# Shaping a nanobody against a Streptomyces methyltransferase domain

A tryptophan on a surface helix is the landmark of this binding site, offering a broad aromatic face and a ring NH that can donate a hydrogen bond. The target is a methyltransferase domain protein from Streptomyces, and the binder is a 114-residue nanobody. All structures and binding outcomes here come from computation, not measurement.

Target sequence: MLFPMSELIGKISTATVRTHYQPHKTAMNRRGPSPAARAVTGHLTGPLDVKSVLDHGCGYGADVAHYRSSGLDTEGFDPHEGFGWPRPRRTDFDLVTSMFVLNVLPDPWQRIQALEDAASFARPGGHVVVVTRSPEEITKAAADGGWTPHHDGFWSSRSKGTFQRGISPDEIVALARRAGLVPAAEAPVLPLPGVCHAVLTRPGT

Starting nanobody: QVQLVETGGGLVQPGGSLRLSCTASGFTSRHHSTTWYRQAPGKQRELVAVINFTGDYTNYTDSVRGRFTISRDNTKNMVYLQMNSLKPEDTAVYYCNVYLNKSWGQGTQVTVSS

Co-folded model of the target and the binder:
């Protein structure tokens, strides 16, 4: 076992907030939409009849602006209050997006929690799409950047407190199942070379 | 506004057992993980146990592993903490909470003394 959950739970409870994880500092301040957001509007929203979107972990909000300009009823949310995207009061979105969120969370428990929260905003029968940096790309970035191994990933910047971990499509599905999601039965494959993704369904109840 | 209600605490002798219960109300969705914490007098609140929404992922702080069991019944929106082989160092107010919620319930007092 290379990453014992008990050690992290103990460290979190005793280390308090003095551990310098600052996941929000990985956010890019882009002027236009991400390639993932363009793929969602180009290939996913039509087939799934998506009219409403929540961008969960939206950072600076470039993808939110894209979804809105595409005619989608869109909200953003980011747990980091400094980005100015407070938790929405509504739920039951047709699609919830989680774009490069899981990669920056150092605690495996936090990855489950982030997906659970994303799932909670999707309507029953609605969808969650998750996009992640791949293990292969992160391994190369870590070698190129001299990143320090840390738990199950790397410090991408120790001074900024940023963490990165590659997450494969199989791991996205495994995390999603722990969050109460299942793979979408008939979702299009998004054309996203070099990154990993999965389209998931929140089961009806 | 999420409301958390903890019940099941009490006074028990060392080696005894208690079962704590947690309910959360005021959520528009109950699709969330739950964490038990405890706080002894003069100490910071510490994490005790976690359970994901589906209940198939649990974890514990080392001092309670093997003695405490977290579980949930989603048909009742209840999360439980079964506490066996209780020790005096388990004496604390026990709290539950859910992801990103900043408010705390009143907690439930567990006192282990002979």

Residues are numbered sequentially along each chain, without an antibody numbering scheme. The tryptophan is the target's W109, and its helix continues through Q113, A114, E116 and D117.

At the start, the binder's CDR1 loop hydrogen-bonds to this helix through H32 and S33, while V50, N52 and Y57 of CDR2 lie against the tryptophan. In CDR3, Y99 rests on the helix, and L100 and K102 reach the target's F77 and E81, respectively. Every trial mutates the binder and is compared with the incumbent, the best design so far.

## 1. Y99H

Y99H is predicted to leave binding about the same. In CDR3, the tyrosine covers the target's Q113, A114 and D117, whereas the smaller histidine keeps only Q113. The extra coverage seems to count for little in this pose, and the starting design remains the incumbent.

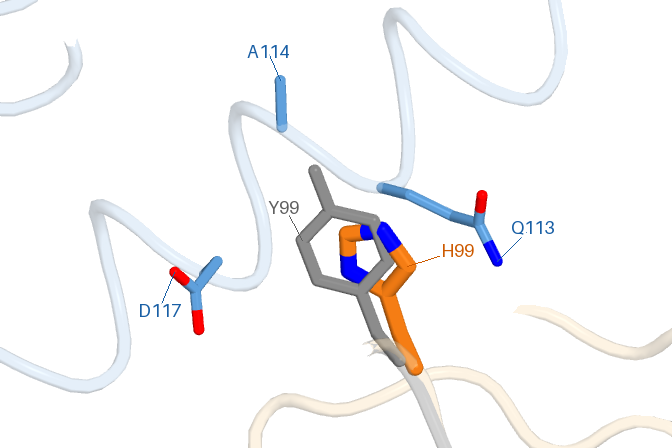
Y99H near target Q113, A114 and D117, with the old side chain gray, the new one orange and target residues blue. The close-ups each come from a single predicted structure, whose polar contacts are dashed; some don't hold up in repeat predictions, and the text doesn't count them.

## 2. S29N, Y99S and L100I

Together, S29N, Y99S and L100I make little difference to predicted binding. The pose shifts, and N29 in CDR1 hydrogen-bonds to the backbone of target S120, where serine had only grazed R202. In CDR3, S99 gives up most of its contact with the helix, and residue 100 moves from target F77 to R87. The binder's H32 also loses its bond to target D117. Gains and losses may cancel, and none of the mutations is kept.

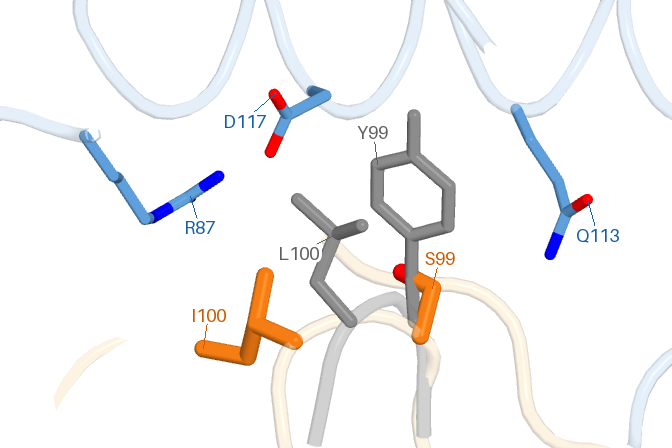
L100I and Y99S with target R87, Q113 and D117, the old binder laid onto the new pose.

## 3. T28Q

Predicted binding is essentially unchanged by T28Q. Although the pose shifts, neither side chain at this CDR1 position holds a lasting contact with the target. The incumbent stays.

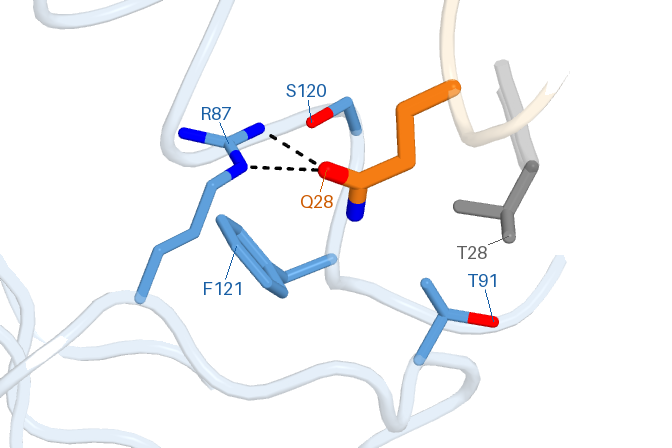
T28Q with target R87, T91, S120 and F121.

## 4. H31F, H32K and Y99W

The combination of H31F, H32K and Y99W is predicted to bind about as well as the incumbent. In a shifted pose, F31 loses the histidine's faint contacts. K32 turns a hydrogen bond with target D117 into a salt bridge, but brings its positive charge near target R87, which may offset the benefit. W99 covers the same helix residues as tyrosine, and the binder's L100 picks up target P79. Nothing is carried forward.

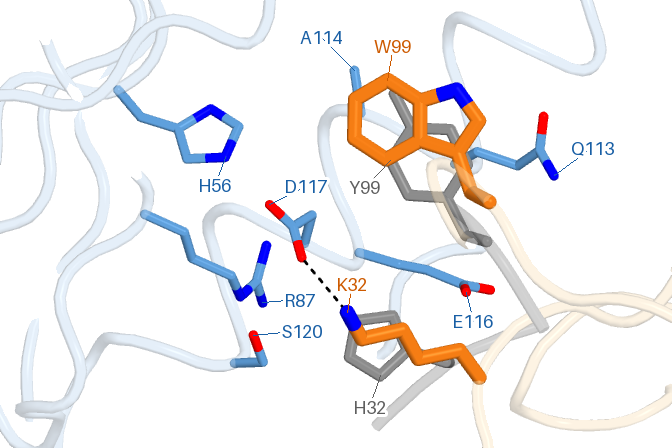
Y99W and H32K with target residues including R87, Q113, A114 and D117.

## 5. K102N

K102N is predicted to strengthen binding. This CDR3 position trades a salt bridge with target E81 for a hydrogen bond to the backbone of target P79, and the nanobody resettles.

The binder's V2 now meets target R87, S33 adds a backbone hydrogen bond to target Q113, and T35 hydrogen-bonds to target W109. CDR2 loses its hydrogen bonds to target R178 and E116, along with its contact with I112. Exposed salt bridges are often worth little because water competes for both charges, so the gain plausibly comes from the new seating as a whole. This design becomes the incumbent.

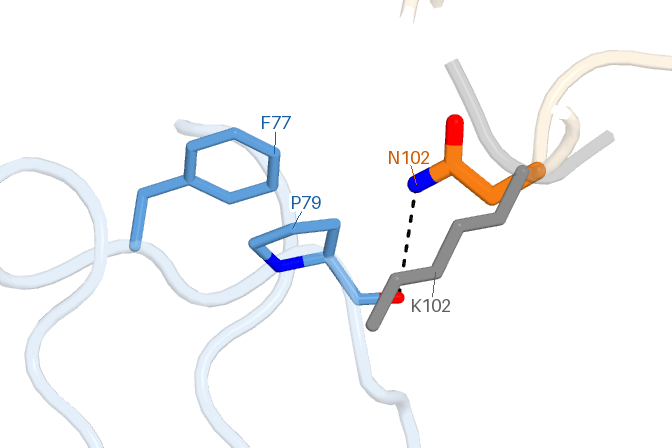
K102N with target F77 and P79, the old binder laid onto the new pose.

## 6. F53R

With F53R, predicted binding holds steady. The CDR2 phenylalanine lies against the target's E116, A179 and G180, while arginine retains only E116. Opposite charges sit close together, but no salt bridge appears. The incumbent keeps its phenylalanine.

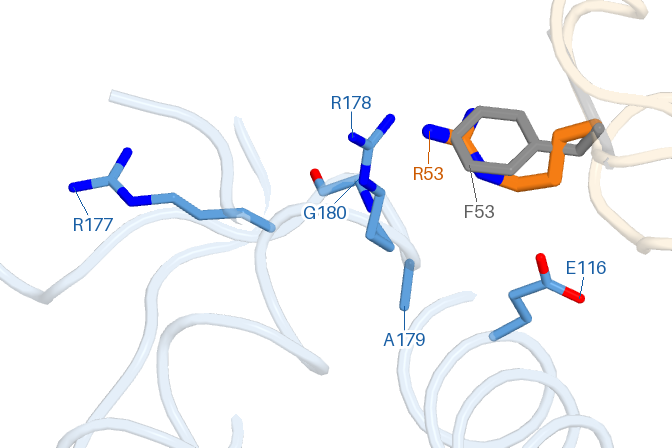
F53R with target E116, R177, R178, A179 and G180.

## 7. S29L, H31Y and F53R

S29L, H31Y and F53R are jointly predicted to boost binding. Position 29 has no stable contact before or after, and R53 again keeps only target E116. The visible gain is in CDR1, where H31 merely brushed target E116 and R202 but the longer Y31 settles against S120.

Since F53R alone was neutral, the tyrosine is a reasonable suspect, though this trial does not isolate it. All three mutations enter the incumbent.

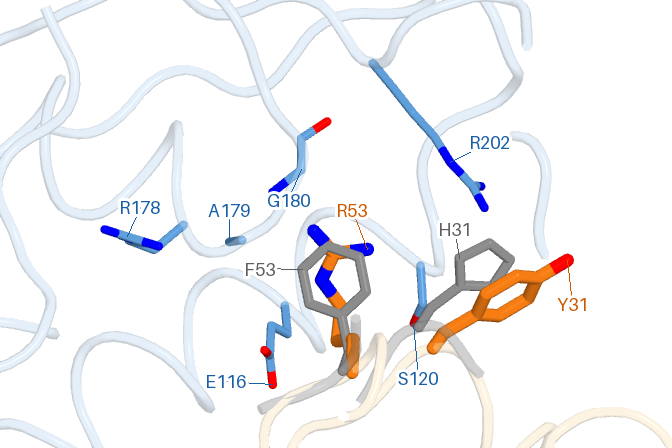
F53R and H31Y with target residues including E116, S120 and R202.

## 8. Y31F, R53F and N102K

Making Y31F, R53F and N102K at once is predicted to weaken binding. F31 leaves target S120, and F53 regains target A179 and G180. K102 loses the backbone bond to target P79 without recovering its old salt bridge. Elsewhere in CDR3, Y99 loses target H56 and L100 loses target R87.

The result agrees with trials 5 and 7, but the blame cannot be divided among the mutations. The incumbent stands.

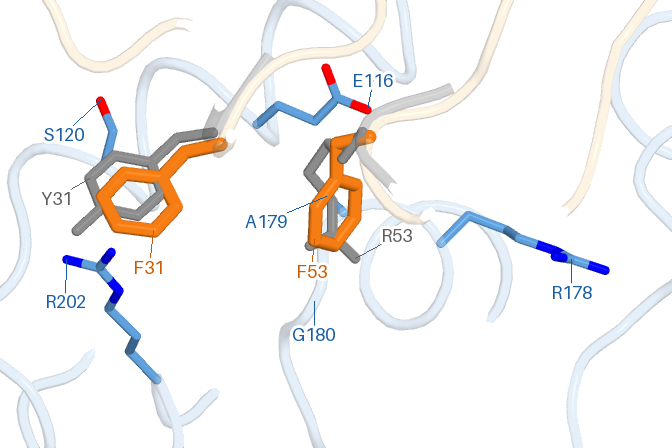
R53F and Y31F with target residues including E116, S120, A179 and G180.

## 9. R53Y

R53Y is predicted to diminish binding. The tyrosine lies on target A179 instead of E116, and a new contact between the binder's N101 and target P79 does not make up the difference. Arginine and phenylalanine, which performed alike in trial 6, both reach E116, so that contact may matter more than the charge. Arginine stays.

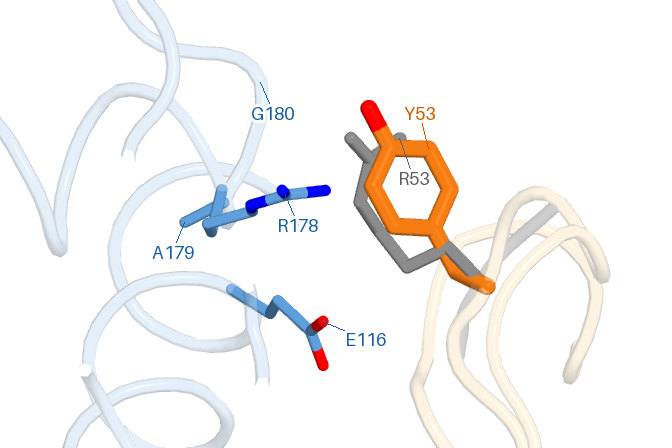
R53Y with target E116, R178, A179 and G180.

## 10. T34Y

The CDR1 mutation T34Y is predicted to weaken binding. Both side chains only skim the target's W109 and Q113, so the added bulk buys no direct contact. Elsewhere, the binder's F27 takes the place of L100 against target R87, and R53 gains target A179. These changes do not clearly explain the loss. Threonine is retained.

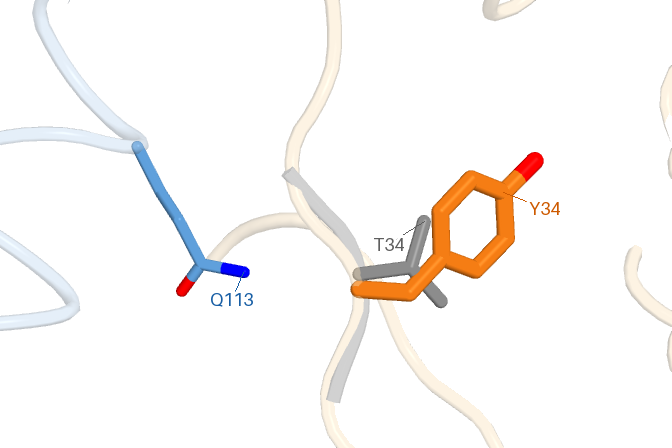
T34Y beside target Q113.

## 11. Y31R, Y57S and S103T

Y31R, Y57S and S103T together are predicted to weaken binding greatly. R31 gives up target S120 and sits near the like charge of target R202. In CDR2, serine cannot replace the ring of Y57, which spans the target's hydrophobic M5, I9 and W109. In CDR3, T103 loses the serine's hydrogen bond to target E81.

The damage spreads: the binder's T35 loses its bond to target W109, and V50 and N59 leave target I12. Any of the mutations could contribute, and all are discarded.

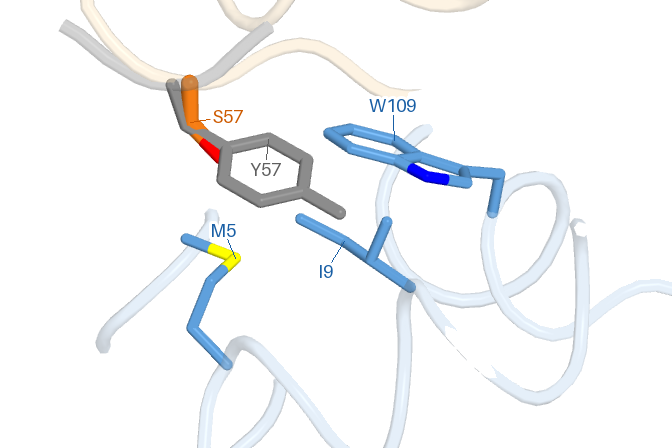
Y57S with target M5, I9 and W109.

## 12. T35A

T35A is predicted to diminish binding sharply. Threonine at the end of CDR1 hydrogen-bonds to target W109, presumably through its hydroxyl and the ring NH. Alanine has no such group, and the variant cannot be placed on the target with confidence. This suggests that the small polar contact helps fix the whole arrangement, and T35 stays.

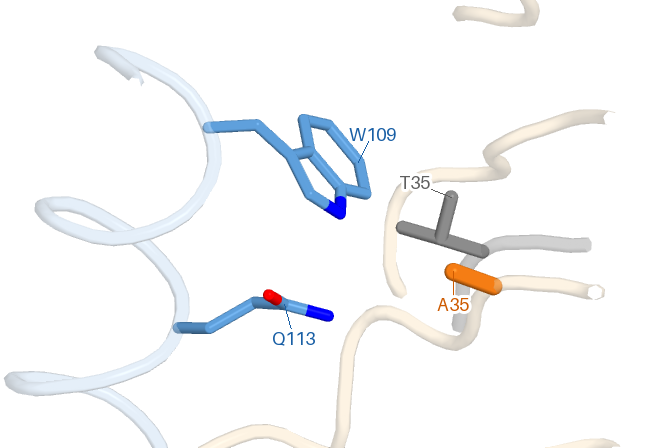
T35A with target W109 and Q113.

## 13. Y99F

Removing a hydroxyl with Y99F is predicted to weaken binding. The incumbent's tyrosine now touches the target's H56, P79, L105, Q113, A114 and D117. Phenylalanine keeps L105, Q113 and A114 but loses the rest, and the binder's L100 slips off target R87.

The hydroxyl seems to supply reach and polarity, although no hydrogen bond is evident. Histidine was tolerated here in trial 1, but that was before the pose changed and this site became more extensive. Tyrosine is kept.

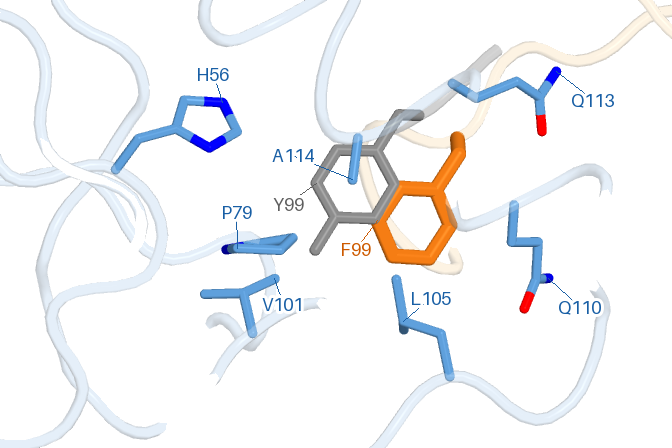
Y99F with target residues including H56, P79, L105, Q113 and A114.

## 14. Y99L

Y99L is predicted to weaken binding severely. Leucine holds none of the tyrosine's contacts, and the binder's L100 again leaves target R87. Hydrophobicity alone appears insufficient, since a short, branched chain cannot span what a flat ring does. The incumbent is unchanged.

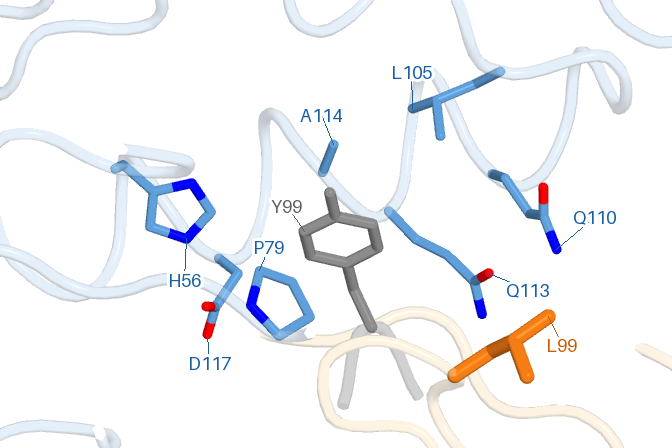
Y99L with target residues including H56, P79, Q113 and D117.

## 15. Y99R

Y99R is predicted to diminish binding greatly. Arginine might seem a natural partner for target D117, yet the tyrosine's broad contact gives way to a complex with no reliable pose. A flexible, charged chain probably suits this partly nonpolar site poorly, though there are no dependable contacts to check. Tyrosine remains.

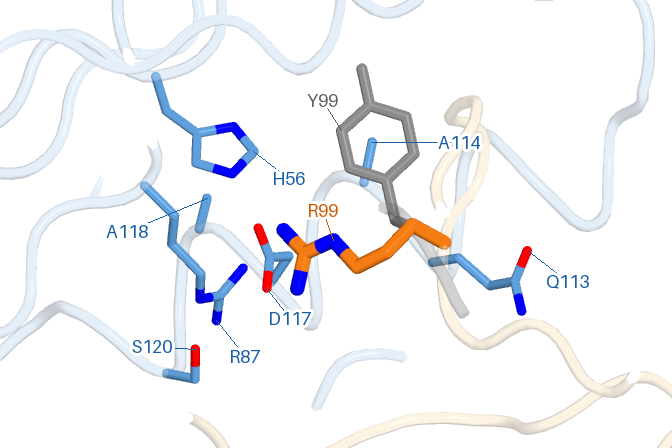
Y99R with target residues including H56, R87, Q113 and D117, the variant laid onto the earlier design's pose.

## 16. T35F

T35F is predicted to weaken binding drastically. Phenylalanine cannot make the threonine's hydrogen bond to target W109, and no trustworthy pose emerges. Crowding may play a part, but the small alanine fared similarly, so the missing hydroxyl is the simpler shared explanation. The mutation is dropped.

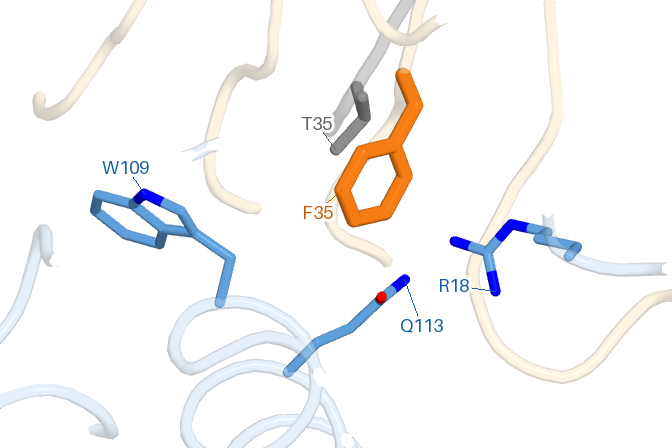
T35F with target R18, W109 and Q113.

## 17. N52S

N52S is predicted to boost binding. Neither CDR2 residue makes much direct contact: asparagine brushes target W109, and serine brushes M5, W109 and R178. The notable change is nearby, where the binder's D56 gains a salt bridge with target R178. The smaller side chain may give the loop room to form that pair. This design becomes the incumbent.

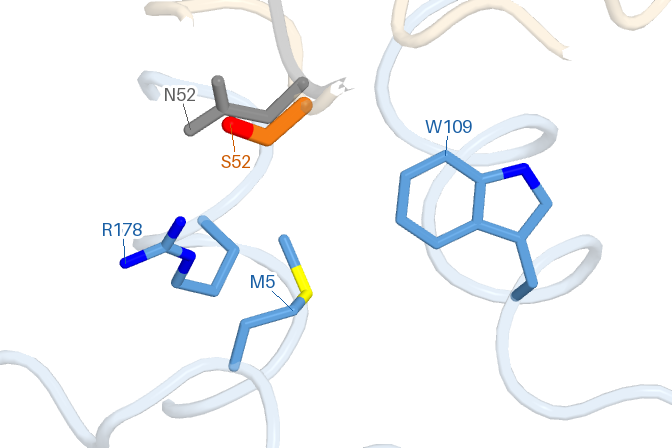
N52S with target M5, W109 and R178.

## 18. Y31H, S33R and Y99I

The set of Y31H, S33R and Y99I is predicted to diminish binding severely. It replaces the tyrosine on target S120, the serine that lies on target W109 and hydrogen-bonds to Q113 and E116, and the broadly engaged CDR3 tyrosine. The variant has no credible placement. Y99I resembles the costly Y99L and could suffice, so the effect of S33R remains unknown. None is kept.

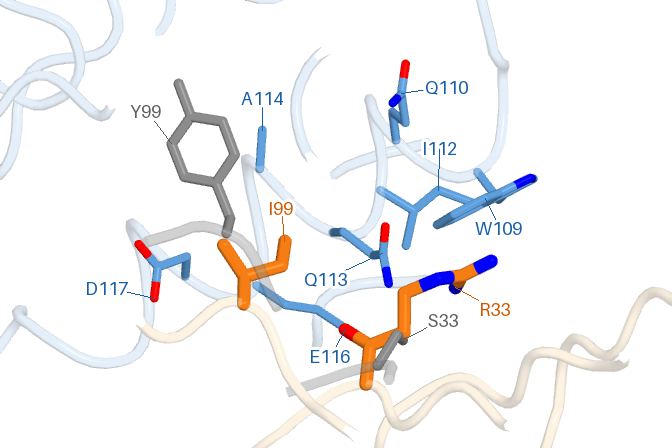
Y99I and S33R with target residues including W109, Q113, E116 and D117.

## The best design

The design from trial 17 is the best overall, carrying S29L, H31Y, N52S, F53R and K102N. It is predicted to bind far more strongly than the start, with a confidently modelled interface.

Final nanobody: QVQLVETGGGLVQPGGSLRLSCTASGFTLRYHSTTWYRQAPGKQRELVAVISRTGDYTNYTDSVRGRFTISRDNTKNMVYLQMNSLKPEDTAVYYCNVYLNNSWGQGTQVTVSS

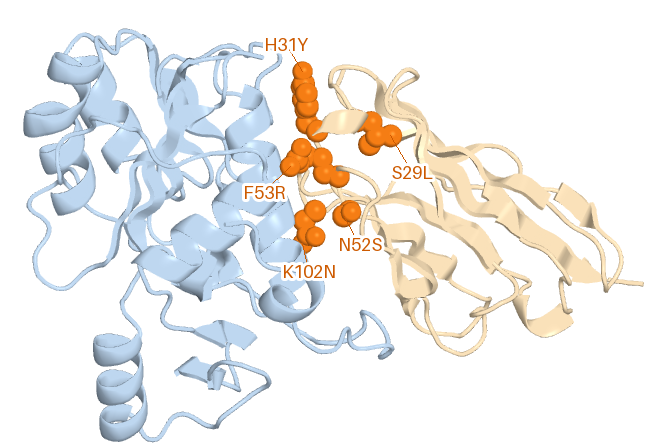
The whole final complex, with the target pale blue, the binder pale orange and side chains that differ from the start as orange spheres.

## What this target wants

The predictions favor a binder that encloses target W109, with threonine at position 35 supplying a hydrogen bond and S33, V50 and Y57 lying against the ring. Y57 extends this hydrophobic contact to target M5 and I9, while the binder's L47, V50 and N59 cover target I12. Along the helix, H32 and S33 provide polar partners for the target's Q113, E116 and D117.

In the final pose, they favor tyrosine at binder position 99, reaching from the helix to target H56 and P79. At the edges, they favor asparagine over lysine at 102, a small serine at 52 with D56 paired to target R178, and a residue at 53 that reaches target E116. Tyrosine at 31 fits against target S120, though its support comes only from combined mutations.

They argue against nonpolar replacements at 35, tyrosine at 34 or 53, and phenylalanine, leucine or arginine at 99. More tentatively, they discourage shrinking Y57 or placing positive charge beside the target's R87 or R202.